Target sequence, the NlpC/P60 domain of the murein DD-endopeptidase MepS (murein LD-carboxypeptidase) from Escherichia coli O157:H7: VDVKSRIMDQYADWKGVRYRLGGSTKKGIDCSGFVQRTFREQFGLELPRSTYEQQEMGKSVSRSNLRTGDLVLFRAGSTGRHVGIYIGNNQFVHASTSSGVIISSMNEPYWKKRYNEARRVL

Starting sequence, a 68-residue minibinder: MPSASPEDRRFARYVVENYREYEQAGRPSGSVSAAERAAFRRRVEELNALLDRNPALQRLFQRLMEEQ

In silico complex, binder last:
Amino acid sequence: VDVKSRIMDQYADWKGVRYRLGGSTKKGIDCSGFVQRTFREQFGLELPRSTYEQQEMGKSVSRSNLRTGDLVLFRAGSTGRHVGIYIGNNQFVHASTSSGVIISSMNEPYWKKRYNEARRVL
Amino acid sequence: MPSASPEDRRFARYVVENYREYEQAGRPSGSVSAAERAAFRRRVEELNALLDRNPALQRLFQRLMEEQ
């Protein structure tokens, strides 16, 4: 089973679960919690809990070299970071603060403007 | 549905403004102890309980998260 299929299985199970700071369950989950659960459950890989720890994992990947499974990180507000999982075609799965677990486009102006870096952990 | 009281609005702002220092700061050593992080986590749980029952506060929370 390929990497994208495993991520899409996780998305189907978690789709629409609301955002909650510090959350890690179906009652609410935050962006790094969703990434952590996805990698543990789908790939058997335990990532650290916080976004800042996650952005130090694996190796740096340029925007042009993204592949499915890479972590994509965005500036969130003035000081924060937001993390999602790249699934190809400029799309990523993440727990958004406004919509819960959804797929968004890196080409949408909000995310394009805030793109920070990517990390490859697989 | 109750509106968000001034106290609840101040609490939500406090939690959102401090969350990144306690949970997502890239440099945890020296600035916040493990005990302080645990105490702050309980404040997050308190906010989450309020958000569950106050849609106006939930909308403020979302705006604050987007601003931070």
């Amino acid at each position: 089973v390929d990497v994208k299929s495993r991520i899409m299985d996780q998305y189907a199970d978690w789709k629409g679960v609301r955002y909650r700071l510090g959350g890690s369950t179906k009652k609410g989950i935050d962006c790094s919690g969703f990434v952590q659960r996805t990698f543990r459950e789908q790939f058997g890989l335990e990532l650290p809990r916080s976004t800042y720890e996650q952005q130090e994992m694996g190796k740096s990947v340029s925007r042009s070299n993204l592949r499915t499974g890479d972590l994509v990180l965005f500036r969130a507000g003035s000081t924060g970071r937001h993390v999602g999982i790249y699934i190809g075609n400029n799309q990523f799965v993440h727990a958004s603060t406004s919509s819960g677990v959804i797929i968004s486009s890196m080409n949408e102006p909000y995310w394009k403007k805030r793109y920070n870096e990517a990390r490859r952990v697989l | 549905m109750p509106s968000a009281s001034p106290e609840d609005r101040r609490f939500a702002r406090y939690v959102v403004e401090n969350y990144r220092e306690y949970e997502q700061a890239g440099r945890p050593s020296g600035s916040v102890s493990a005990a302080e992080r645990a105490a702050f986590r309980r404040r997050v749980e308190e906010l989450n309980a309020l958000l569950d029952r106050n849609p106006a506060l939930q909308r403020l929370f979302q705006r604050l998260m987007e601003e931070q």

The site centres on a target loop carrying Arg18, Tyr19, Arg20 and Leu21. Binder Tyr19, Val44, Phe61 and Met65, drawn from all three helices, gather around target Leu21, while binder Asp52 forms salt bridges with both arginines. The binder also reaches target Tyr52, Gly77 and Thr97.

All structures and outcomes here are computed predictions, with no binding measured. Each mutant is compared with the parent sequence, meaning the best design so far.

Q: Binder Tyr19, in helix 1, rests on target Leu21 and hydrogen-bonds to target Asp30. The binder's terminal Gln68 shares a backbone hydrogen bond with target Gly77. Is a mutant with glutamine in place of Tyr19 and tyrosine in place of Gln68 predicted to bind worse than the parent sequence?

A: Yes, worse, and both swaps are dropped. The pose shifts, with Tyr68 lying against target Ala76, His82, Thr97, Tyr110 and Trp111. Gln19 still meets Leu21 but loses the Asp30 bond. Removing the ring beside Leu21 may be costly, though either swap could be responsible.

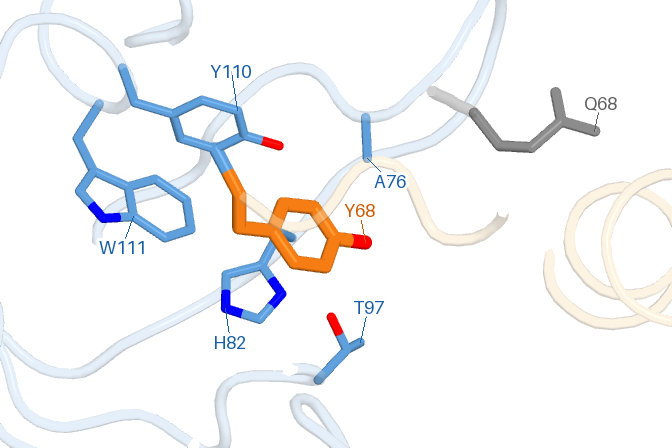
Tyrosine in place of binder Gln68 near target Ala76, His82, Thr97, Tyr110 and Trp111, with the old side chain gray, the new one orange and target residues blue. The close-ups each come from a single predicted structure, whose polar contacts are dashed; some don't hold up in repeat predictions, and the text doesn't count them.

Q: Binder Arg20, in helix 1, grazes target Ala76, Gly80 and Arg81. Binder Gln24, in a loop, hydrogen-bonds to target Thr51 and leans on Tyr52, while binder Gln58, in helix 3, hydrogen-bonds to target Arg20. Does isoleucine in place of binder Arg20, with leucines in place of Gln24 and Gln58, disrupt the modelled association?

A: No, association is about the same, and the parent sequence stays. Ile20 and Leu24 both sit against target Tyr52, but the glutamines' hydrogen bonds disappear. Nonpolar gains may offset polar losses.

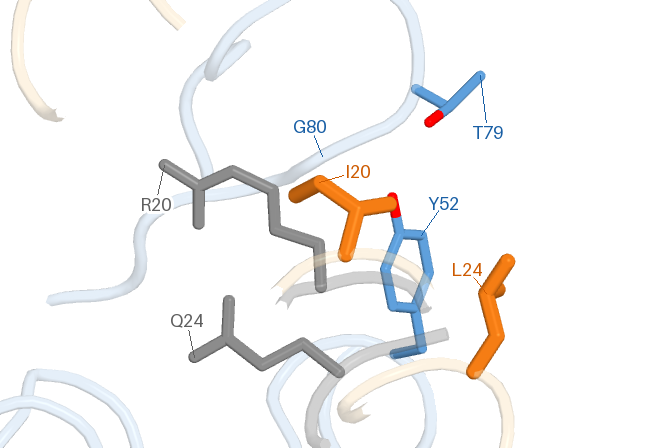
Leucine in place of binder Gln24 and isoleucine in place of Arg20, with target Tyr52, Thr79 and Gly80.

Q: Does glutamate in place of binder Gln58, the hydrogen-bond partner of target Arg20, make the binder less effective in the prediction?

A: No, more effective, and this mutant becomes the parent sequence. The hydrogen bond turns into a salt bridge. Glutamate has glutamine's reach, so the gain probably comes from placing negative charge beside the arginine.

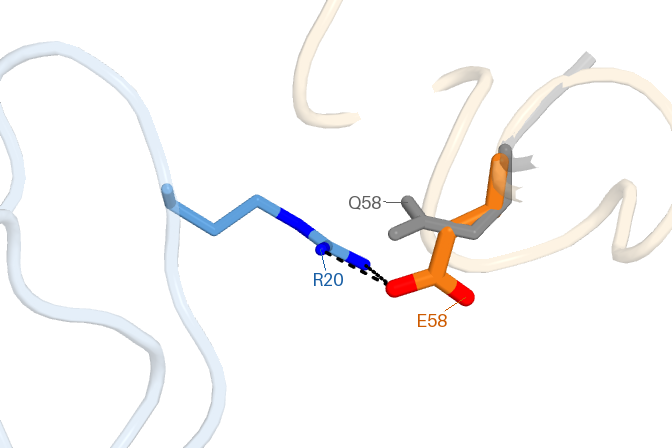
Glutamate in place of binder Gln58, with target Arg20.

Q: Binder Glu58 now pairs with target Arg20. Does aspartate in place of Glu58 help predicted binding, hurt it, or leave it alone?

A: It hurts, so Glu58 stays. Asp58 still forms the salt bridge, but binder Gln62 loses its contact with target Ser98. The shorter acid may reach the arginine only at some cost to the fit of helix 3.

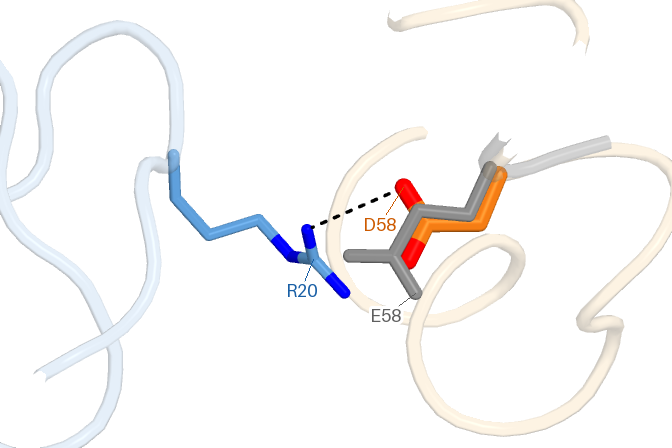
Aspartate in place of binder Glu58, with target Arg20.

Q: Binder Asn48, in helix 2, lies against target Arg20 and hydrogen-bonds to the backbone of target Leu21. Is the mutant with tyrosine in place of Asn48 expected to bind worse?

A: Yes, far worse, and Asn48 is retained. The mutant cannot be placed reliably on the target, so its contacts are unknown. A bulky ring probably cannot fit where the small amide meets the target's backbone.

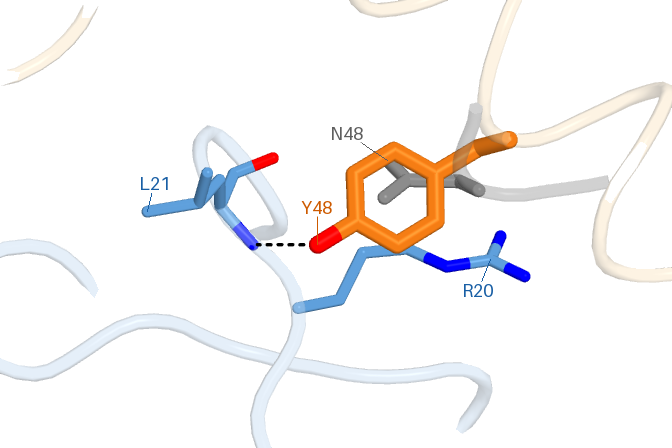
Tyrosine in place of binder Asn48, with target Arg20 and Leu21.

Q: Binder Arg27, in the loop after helix 1, touches target Glu53. Does aspartate in place of Arg27 disrupt the computed association?

A: No, it is essentially unaffected, and the swap is not kept. Asp27 touches target Tyr52 instead, while binder Arg20 gains contacts with target Ala76 and Gly77. Tolerance of a charge reversal suggests that the Glu53 contact matters little.

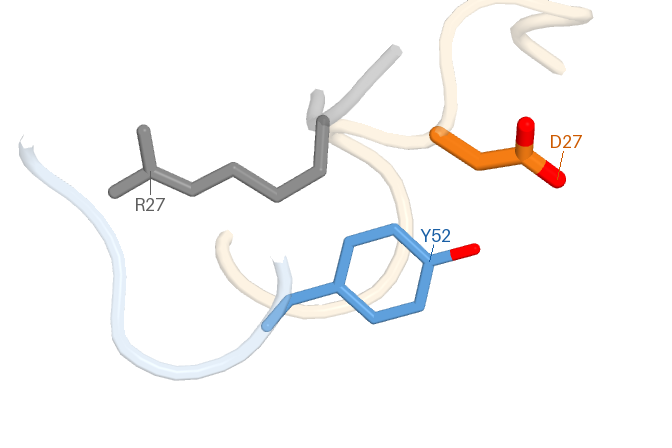
Aspartate in place of binder Arg27, with target Tyr52.

Q: In helix 1, binder Val16 skims target Leu21 and binder Glu23 skims target Ser50. Binder Leu64, in helix 3, has no lasting target contact. Do isoleucines in place of Val16 and Leu64, with methionine in place of Glu23, make predicted binding less effective?

A: No, slightly more effective, and all three join the parent sequence. Ile16 only brushes target Leu21, Ser78 and Thr79, and neither Met23 nor Ile64 holds a contact. Binder Glu66 newly meets target Tyr110. Removing an acid may help, but this mutant alone cannot assign the credit.

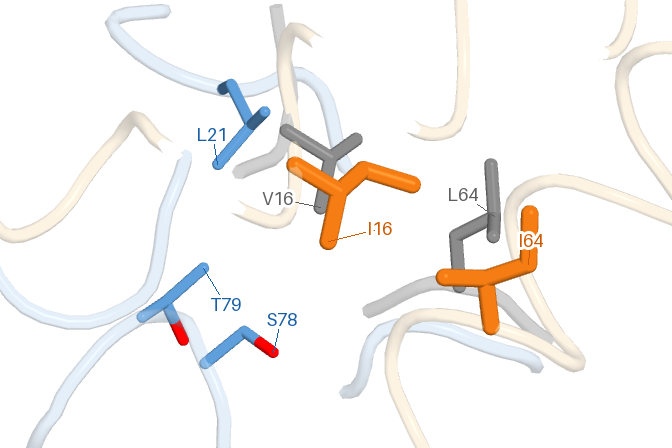
Isoleucines in place of binder Val16 and Leu64, with target Leu21, Ser78 and Thr79.

Q: Binder Gln24 now makes only faint contact with target Ser50, Thr51, Tyr52 and Thr79. How does tyrosine in place of Gln24 rate for modelled binding: helpful, harmful or neutral?

A: Neutral, so Gln24 remains. The ring settles against target Ser50, Tyr52 and Thr79, but binder Met65 loses Thr79 and binder Glu66 loses target Tyr110. Contact gained in the loop may be paid for in helix 3.

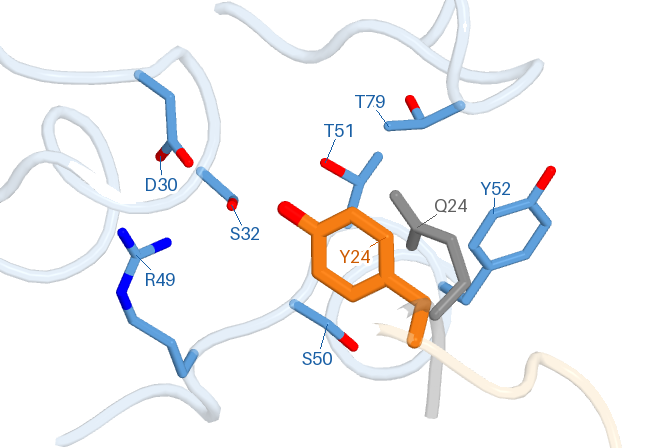
Tyrosine in place of binder Gln24, with target residues including Ser50, Thr51, Tyr52 and Thr79.

Q: Next along the loop, binder Ala25 just reaches target Tyr52. Is the mutant with isoleucine in place of Ala25 predicted to bind worse than the parent sequence?

A: No, they are comparable, and the swap is left behind. Ile25 only grazes target Ser50 and Tyr52, and small gains elsewhere accompany the same Met65 and Glu66 losses. The added bulk seems to find little to cover.

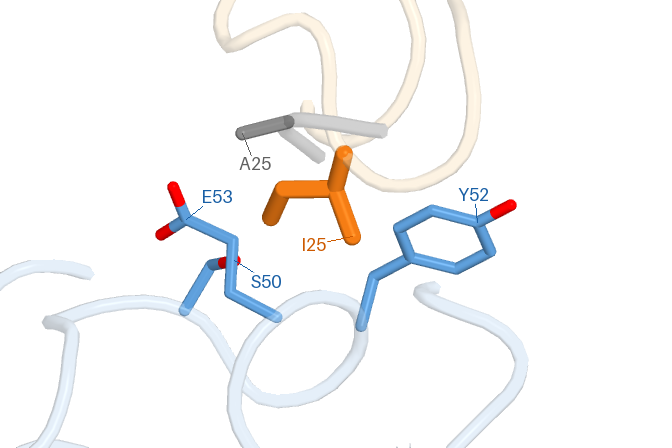
Isoleucine in place of binder Ala25, with target Ser50, Tyr52 and Glu53.

Q: Binder Gln24 skims the patch around target Tyr52, while binder Gly26 has no regular partner. Do isoleucine in place of Gln24 and leucine in place of Gly26 disrupt the predicted association?

A: No, it hardly changes, and neither is kept. Both new side chains lie on Tyr52, and Ile24 also meets target Thr79. The same helix 3 contacts disappear again, which may cancel any hydrophobic gain.

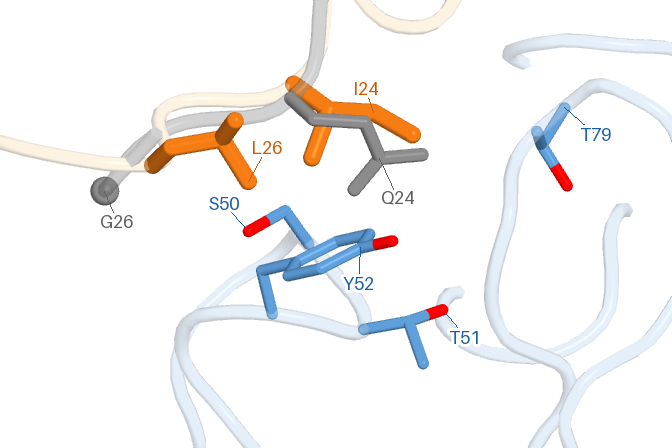
Isoleucine in place of binder Gln24 and leucine in place of Gly26, with target Ser50, Thr51, Tyr52 and Thr79.

Q: Binder Met23, in helix 1, makes no consistent target contact. Does glutamate in place of Met23 render the binder less effective in the model?

A: Yes, less effective, so Met23 stays. Glu23 forms a salt bridge with target Arg49 but also sits near the negative charge of target Asp30. Repulsion plausibly outweighs the bridge, suggesting that methionine helps by being uncharged.

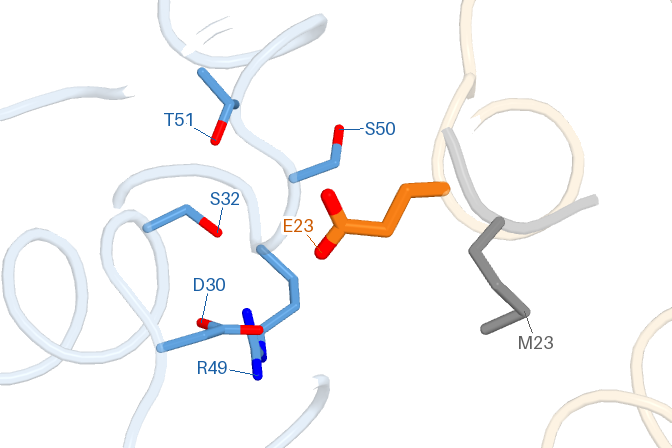
Glutamate in place of binder Met23, with target Asp30, Ser32, Arg49, Ser50 and Thr51.

Q: Binder Met1 has no stable target contact, and binder Arg27 now just brushes target Tyr52. Are glutamine in place of Met1 and alanine in place of Arg27 together helpful, harmful or neutral for predicted binding?

A: Slightly helpful, and both enter the parent sequence. Neither new residue holds on to the target, so the contacts do not explain the gain.

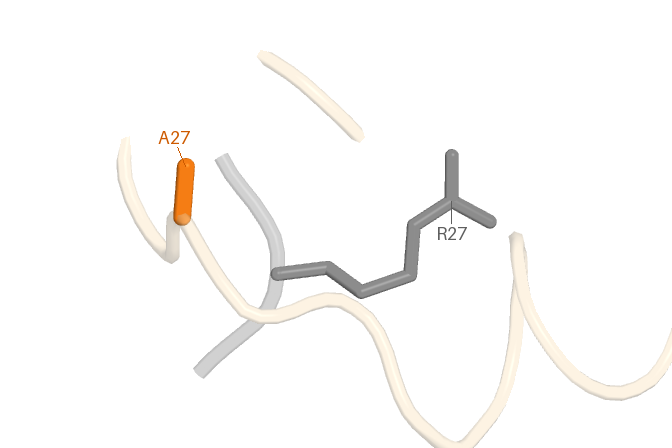
Alanine in place of binder Arg27, with no target residue near enough to draw.

Q: Binder Arg9, in helix 1, has no regular target partner, binder Glu58 pairs with target Arg20, and binder Gln62, in helix 3, rests on target Ser98. Is a mutant with isoleucine in place of Arg9, glutamine in place of Glu58 and glutamate in place of Gln62 expected to bind worse?

A: No, it is comparable, and the parent sequence stands. The salt bridge at 58 reverts to a hydrogen bond, while Glu62 stays on Ser98. Since glutamate at 58 helped on its own, the other swaps may compensate, perhaps by preserving the negative charge of helix 3.

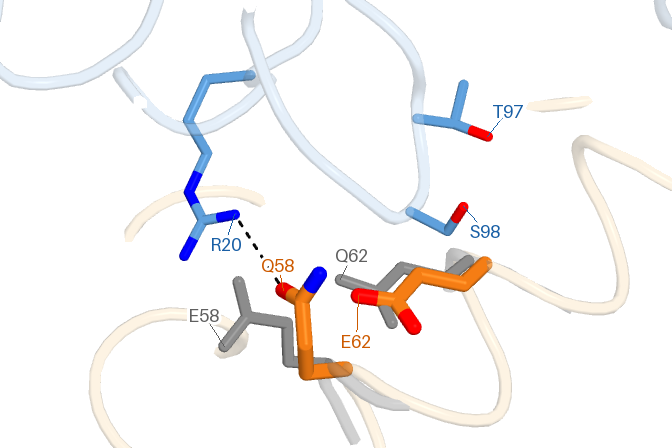
Glutamate in place of binder Gln62 and glutamine in place of Glu58, with target Arg20, Thr97 and Ser98.

Q: Binder Gln68 now lies against target Gly77. Does tyrosine in place of Gln68, by itself, disrupt the modelled association?

A: Yes, association is weakened, and Gln68 stays. Tyr68 touches target Gly77 and Ser78 and forms backbone hydrogen bonds with them, but binder Glu66 loses its hydrogen bond to target Thr97. Both mutants carrying Tyr68 fare worse, perhaps because accommodating the ring unsettles other contacts.

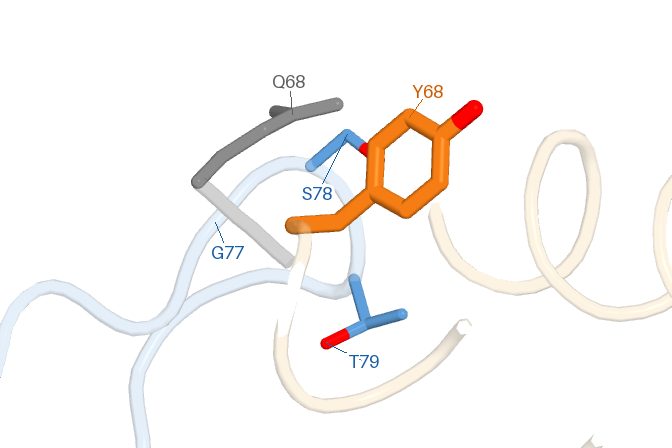
Tyrosine in place of binder Gln68, with target Gly77, Ser78 and Thr79.

Q: Binder Arg20 now rests on target Tyr52 and Thr79. Does valine in place of Arg20 make computed binding less effective?

A: No, about equally effective, and the swap is not adopted. Val20 keeps both partners, and the binder loop gains hydrogen bonds to target Ser50 and Thr51. The positive charge here appears dispensable.

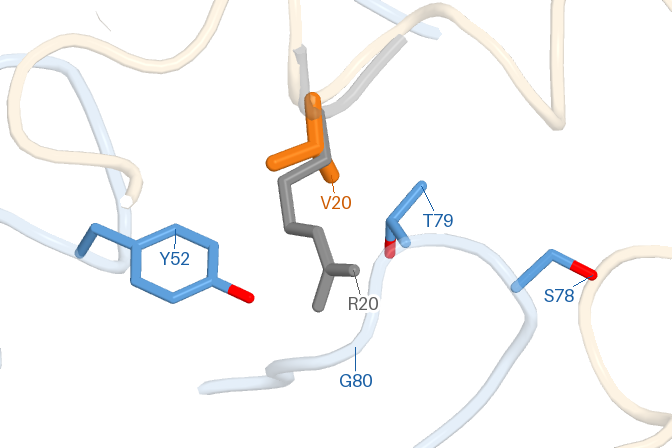
Valine in place of binder Arg20, with target Tyr52, Ser78, Thr79 and Gly80.

Q: Binder Arg20 touches target Tyr52 and Thr79, while binder Met65, in helix 3, lies among target Tyr19, Leu21, Thr79 and Thr97. Do tryptophan in place of Arg20 and asparagine in place of Met65 help predicted binding, hurt it, or prove neutral?

A: They prove neutral, and neither is kept. Trp20 covers target Tyr52, Thr79 and Gly80. Asn65 gives up target Tyr19 and Leu21 but hydrogen-bonds to Ser78 and Thr97. The new contacts may balance the lost hydrophobic ones, though neither swap is tested alone.

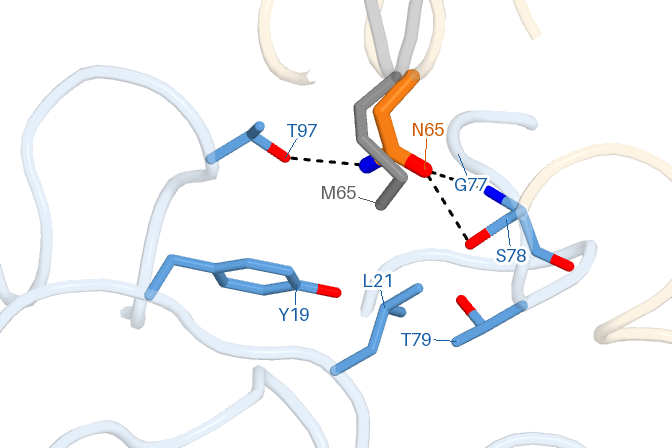
Asparagine in place of binder Met65, with target Tyr19, Leu21, Gly77, Ser78, Thr79 and Thr97.

The best design overall carries Gln1, Ile16, Met23, Ala27, Glu58 and Ile64. It is predicted to bind far better than the start, with a confidently modelled interface.

Final sequence: QPSASPEDRRFARYVIENYREYMQAGAPSGSVSAAERAAFRRRVEELNALLDRNPALERLFQRIMEEQ

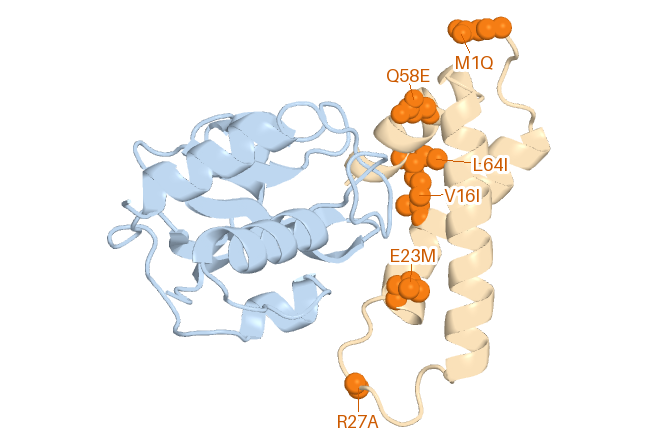
The whole final complex, with the target pale blue, the binder pale orange and the side chains that differ from the start as orange spheres.

The predictions favor a binder that surrounds the target loop from Arg18 to Leu21. Aromatic and nonpolar side chains at binder positions 19, 44, 61 and 65 cover target Leu21, and a compact asparagine at 48 bonds to its backbone. Binder Leu51 lies along target Arg20, while acids at 52 and 58 pair with the loop's arginines, glutamate being preferred at 58. Polar binder residues at 62 and 66 meet the target's Thr97 and Ser98 loop. Several of these roles are inferred from contacts alone, since positions 44, 51, 52, 61 and 66 are never swapped.

The predictions also favor uncharged methionine over glutamate at binder position 23, where the acid approaches target Asp30. They argue against tyrosine at 68, aspartate at 58 and, above all, tyrosine at 48. Binder positions 20 and 24 to 27 accept varied side chains, but extra hydrophobic contact with target Tyr52 brings no clear predicted gain.